# Editing a nanobody against aspartate 1-decarboxylase

The target, aspartate 1-decarboxylase: MNISLLRTKIHRATVTGADLNYEGSVSICPDLIKASGLLMNERVDIYNCNNGARFSTYVIKGKKGEICLNGAAARHVQKGDLVIICSYCGLSMDEAKKHEPTVVFVNAKNKVTEKRKEDRKNNK

The starting nanobody, numbered sequentially along its chain: QVKLEESGGGSVQAGGSLRLSCAASGHISRIYDMGWFRQVPGKEREGVARIVIIDSTAWYADSVRDRFTISQDNAKNTVYLQMNSLKLEDTAIYYCTLDLLILAISPGESQVWGQGTQVTVSS

Every structure and outcome here comes from computational prediction, and none from an assay.

1. Does R30N/W59Q/A104D make the nanobody a weaker binder? Yes, it is predicted to be much weaker. R30 in CDR1 forms a salt bridge with target E114, W59 in CDR2 rests on target T14 and G80, and A104 in CDR3 only grazes target K9. The variant has no reliable pose. Losing a positive charge and a broad aromatic ring could both hurt, but their effects can't be separated.

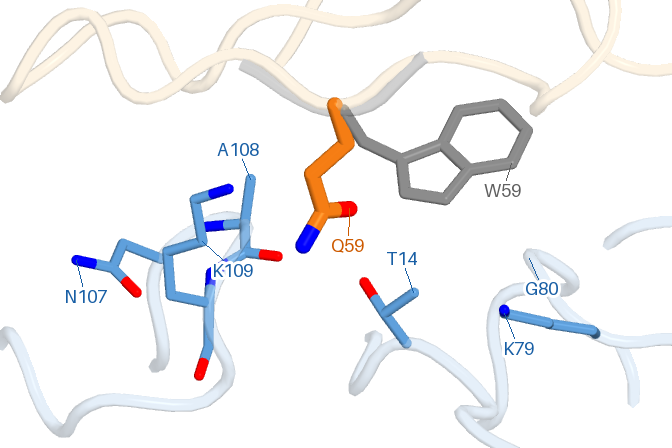
W59Q near target T14 and G80, with the variant overlaid on the earlier pose, the old side chain gray, the new one orange and target residues blue. Dashes in these pictures mark polar contacts in a single prediction; the text goes by what most predictions agree on, which may be fewer bonds.

2. If R50Y/L103P were made, would the result bind more strongly or more weakly? Far more weakly, by prediction, and the model can't place it with confidence. R50 in CDR2 hydrogen-bonds to target T14 and lies against L82, a pairing that a rigid tyrosine may not reproduce. L103 in CDR3 has no consistent contact, though proline could still distort its loop.

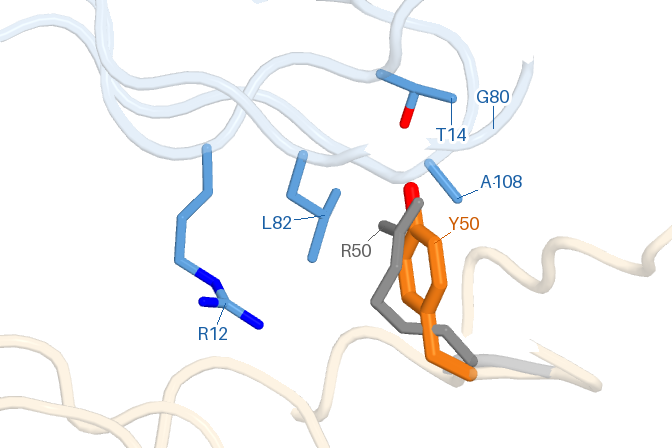
R50Y near target T14, G80 and L82, with the variant overlaid on the earlier pose.

3. After R30Y, does the nanobody bind more or less avidly? Less avidly, the model suggests. Arginine pairs with target E114, despite the like charge of target R116 nearby, while tyrosine finds no lasting partner. Since this edit comes alone, it suggests that the salt bridge is worth more than the repulsion costs.

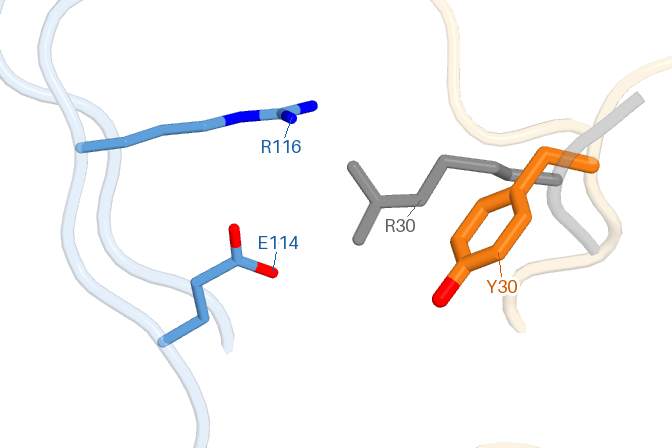
R30Y beside target E114 and R116.

4. Might Y32H weaken binding? No, predicted binding is stronger, in fact. In CDR1, Y32 lies against target H11, R12 and F105 and hydrogen-bonds to the backbone of H11 and V106. Histidine keeps just the F105 and V106 contacts. Elsewhere, binder L103 gains target N123 and binder P107 gains target I84, while framework D62 loses its salt bridge with target K79. The smaller ring may let CDR3 settle better, though the contacts alone don't explain the gain. The working design now carries H32.

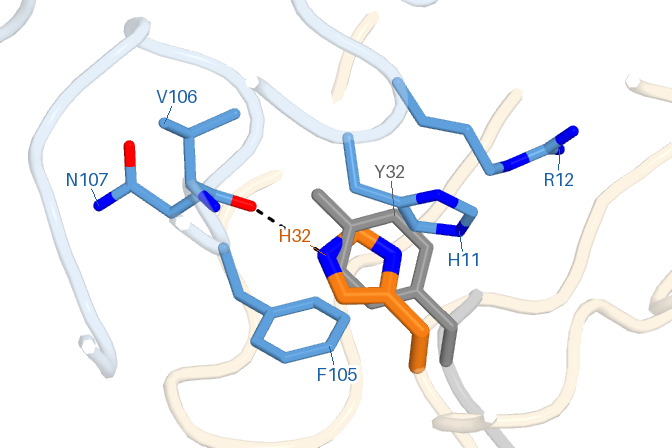
Y32H among target H11, R12, F105 and V106.

5. Would you call the L101E/S110Y variant a stronger or weaker binder? Much weaker, as modelled, with no dependable pose. Both sites are in CDR3: L101 sits against target F105 and hydrogen-bonds through its backbone to R116, while S110 just brushes target H11. One edit adds charge and the other bulk, and this trial can't say which matters.

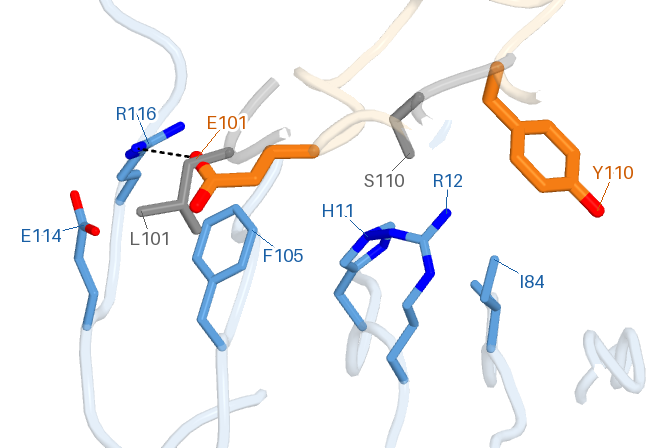
L101E and S110Y with target H11, F105, E114 and R116.

6. Is the target bound more or less tightly after R50Q/V52I? Far less tightly, in the prediction. In the working design, R50 hydrogen-bonds to the backbone of target G80 and rests on L82, and its CDR2 neighbor V52 fits against target N107 and A108. The variant's placement is uncertain. Glutamine lacks arginine's reach and charge, and isoleucine may crowd the target loop.

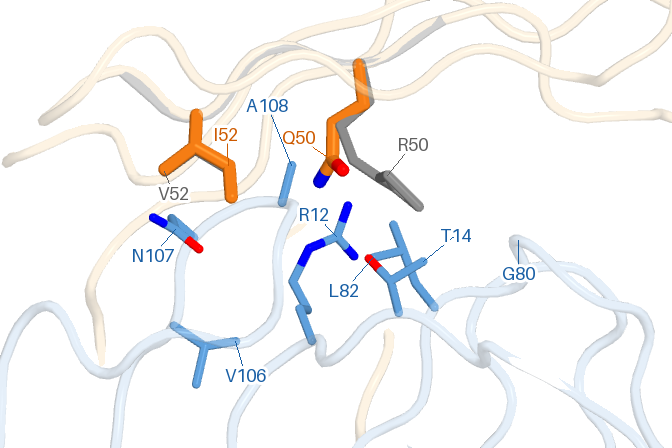
R50Q and V52I near target G80, L82, N107 and A108, with the variant overlaid on the earlier pose.

7. Does R30L/A58L leave us with a weaker binder? Yes, a far weaker one is expected, and no convincing pose emerges. Leucine can't replace R30's salt bridge to target E114, which fits the loss seen with tyrosine. A58 in CDR2 only skims target A108 and K109, so a larger side chain there might add to the damage.

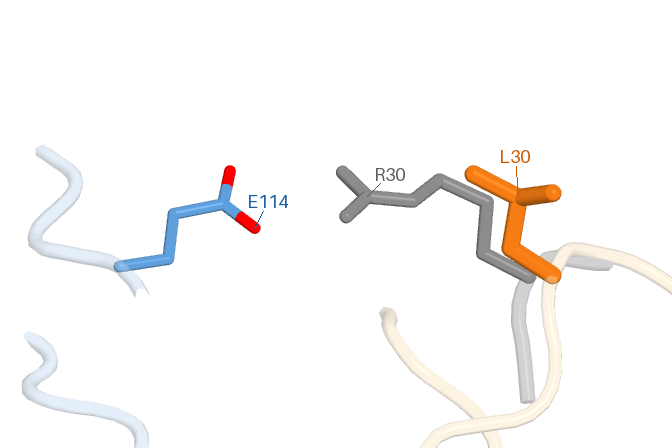
R30L beside target E114.

8. With D55Y/T57R/I102V, would binding be stronger or weaker? Much weaker, the model predicts, without settling on a pose. In CDR2, D55 hydrogen-bonds to target N107, while T57 nestles against N107 and A108 and bonds to the A108 backbone. Large replacements may not fit this close polar contact, and arginine brings positive charge toward target K109. I102 in CDR3 hardly reaches target R116, but its share is unknown.

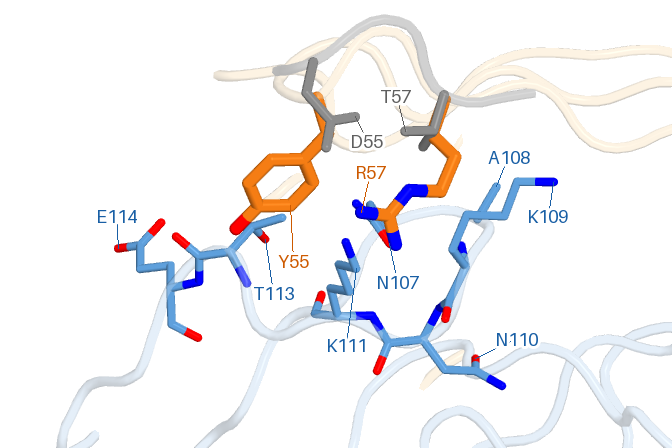
D55Y and T57R near target N107, A108 and K109, with the variant overlaid on the earlier pose.

9. After D33E/L103G, is binding more or less avid? Apparently neither, as predicted binding is about the same. Glutamate preserves the salt bridge from CDR1 position 33 to target R12. Glycine gives up L103's packing on target E118 and N123 and merely grazes K9, V103 and R116. Unless the edits offset each other, the charge seems to matter more than the length at 33, and that leucine packing seems dispensable. The working design stays as it is.

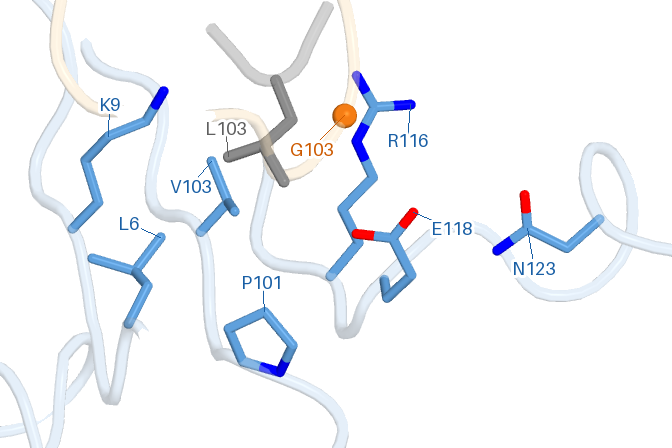
L103G near target K9, V103, R116, E118 and N123.

10. Does S110Y by itself weaken the binder? Yes, and by a wide margin in the prediction. Serine has only a glancing contact with target H11, and tyrosine makes no stable one. Binder L103 also trades target N123 for V103. These small shifts don't explain so large a drop, but this edit alone could account for trial 5.

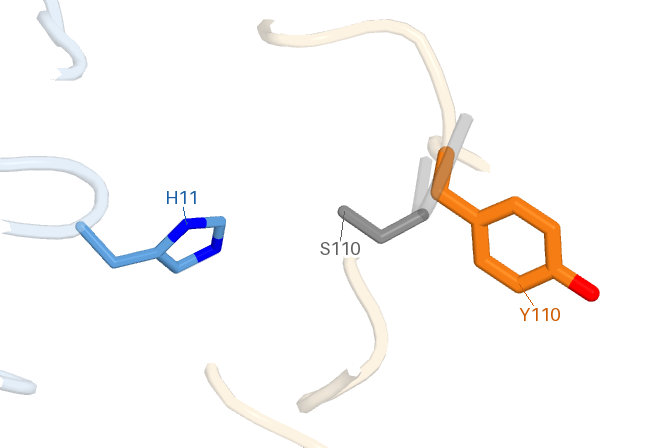
S110Y beside target H11.

11. If T57S/L101E were made, would you expect a stronger or weaker binder? Stronger, according to the model. Serine keeps T57's packing on target N107 and its hydrogen bond to the A108 backbone, with less packing on A108. E101 still lies against target F105 and now forms a salt bridge with R116, although target E114 puts a like charge nearby. Further along CDR3, E109 and the P107 backbone engage target R54, and L103 moves from target N123 to V103. The new salt bridges plausibly help, but neither edit is tested alone. Both join the working design.

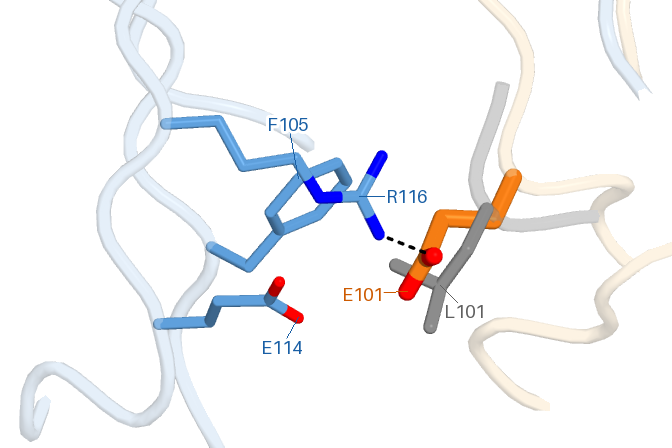
L101E with target F105, E114 and R116.

12. Following D99E/E109I, does the nanobody hold the target more or less firmly? Much less firmly, as computed. In CDR3, D99 forms a salt bridge with target R12 and a hydrogen bond with H11, and the longer glutamate keeps its hold on R12 alone. Isoleucine removes E109's salt bridge to target R54 and finds no replacement. Binder P107 also lets go of R54, H32 of target H11, and L103 of target V103. The loop appears to loosen at several points, and either edit could be responsible.

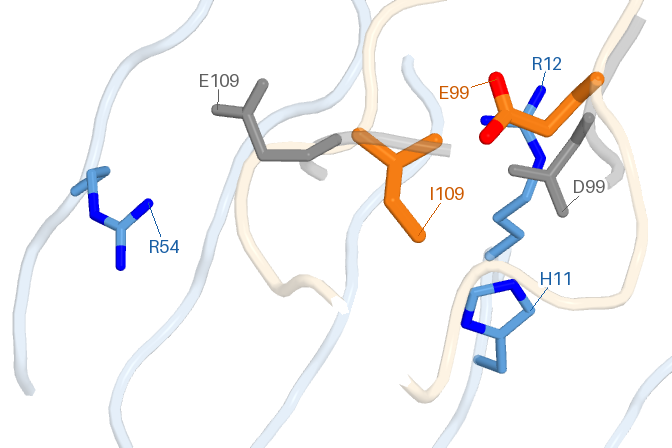
D99E and E109I with target H11, R12 and R54.

13. Would S57Y/D99E/E101D make for weaker binding? Yes, predicted binding falls sharply and the pose is unresolved. Tyrosine may be too large for S57's place against target N107 and A108, as arginine may have been. D99E again alters the residue that holds target H11 and R12, and aspartate at 101 may fall short of target R116. Any of these could contribute.

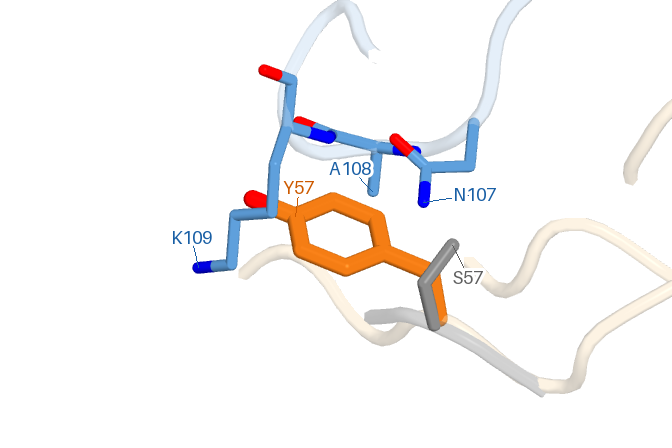
S57Y near target N107, A108 and K109, with the variant overlaid on the earlier pose.

14. If S110Y were made now, with S57 and E101 in place, would binding be stronger or weaker? Far weaker again, by prediction, this time without a trustworthy pose. The serine still only brushes target H11, so there is no obvious lost contact to blame. Tyrosine seems poorly accommodated in both backgrounds.

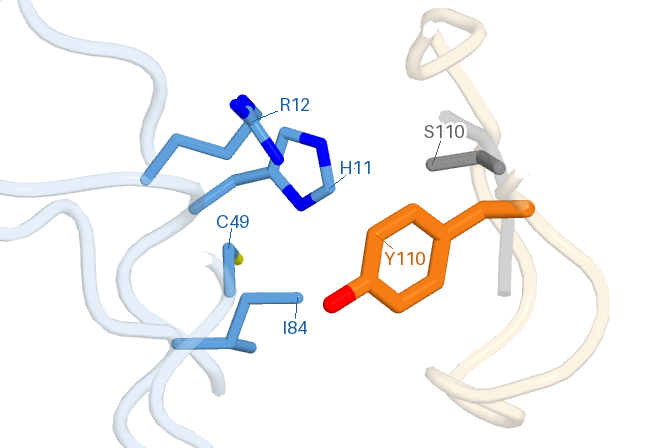
S110Y near target H11, R12, C49 and I84.

15. After D99G/S110F/Q111N, does the nanobody bind more or less avidly? More avidly, the prediction says, and the pose shifts. Glycine gives up D99's bonds to target H11 and R12. F110, replacing a barely engaged serine, packs against target Y47 and C49 and bonds through its backbone to R12. N111 hydrogen-bonds to R12 and the C49 backbone, residues that glutamine only grazed. The backbones of binder L100 and E101 now bond to target H11, and H32 gains R12, while P107 loses target Y47 and R54, and L103 loses V103. Glycine may free CDR3 to rearrange and seat a ring at 110, though no edit can be credited alone. All three enter the working design.

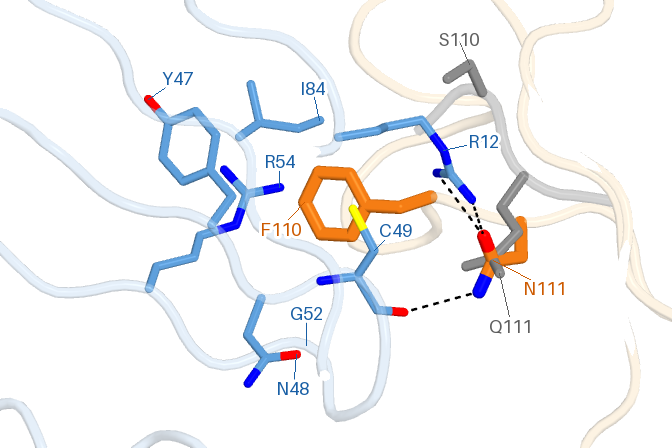
S110F and Q111N near target R12, Y47 and C49, with the earlier binder overlaid on the new pose.

The best design overall carries Y32H/T57S/D99G/L101E/S110F/Q111N. It has a confidently modelled interface and is predicted to bind far better than the start.

Its sequence: QVKLEESGGGSVQAGGSLRLSCAASGHISRIHDMGWFRQVPGKEREGVARIVIIDSSAWYADSVRDRFTISQDNAKNTVYLQMNSLKLEDTAIYYCTLGLEILAISPGEFNVWGQGTQVTVSS

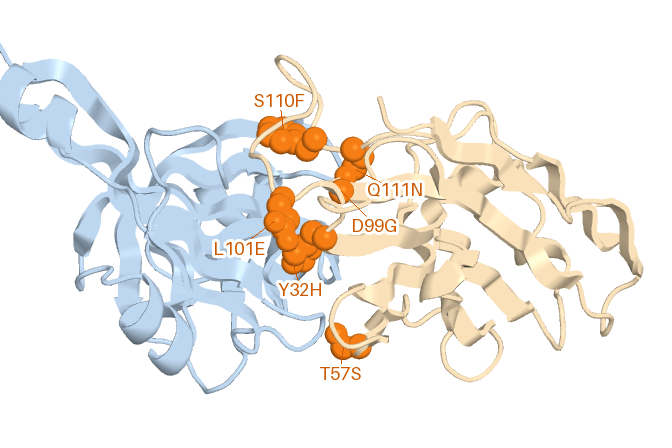
The final complex, with the target pale blue, the binder pale orange and the side chains that differ from the start as orange spheres.

So what does this target want? Around its H11 and R12, the predictions favor histidine over tyrosine at binder position 32, an acid at 33, and hydrogen bonds from the CDR3 backbone and N111. Glutamate at 101 suits target F105 and R116, while F110 and L103 supply hydrophobic packing on the patch formed by target Y47, C49 and I84. G99, F110 and N111 are supported only as a set.

In CDR2, the predictions favor keeping R50 and W59 near target G80, with compact V52, D55 and S57 against the target's N107 and A108 loop. Hydrophobic I54 covers target T113, and framework F37 covers target N50. R30 is also worth keeping, since every variant replacing it fares worse, though its salt bridge is not among the final design's steady contacts.

The clearest changes to avoid are tyrosine at 30 and, at least in the earlier CDR3 arrangement, tyrosine at 110. Replacing R50, putting bulk at 55 or 57, lengthening D99 to glutamate and removing the acid at 109 also accompany large predicted losses, but always alongside other edits.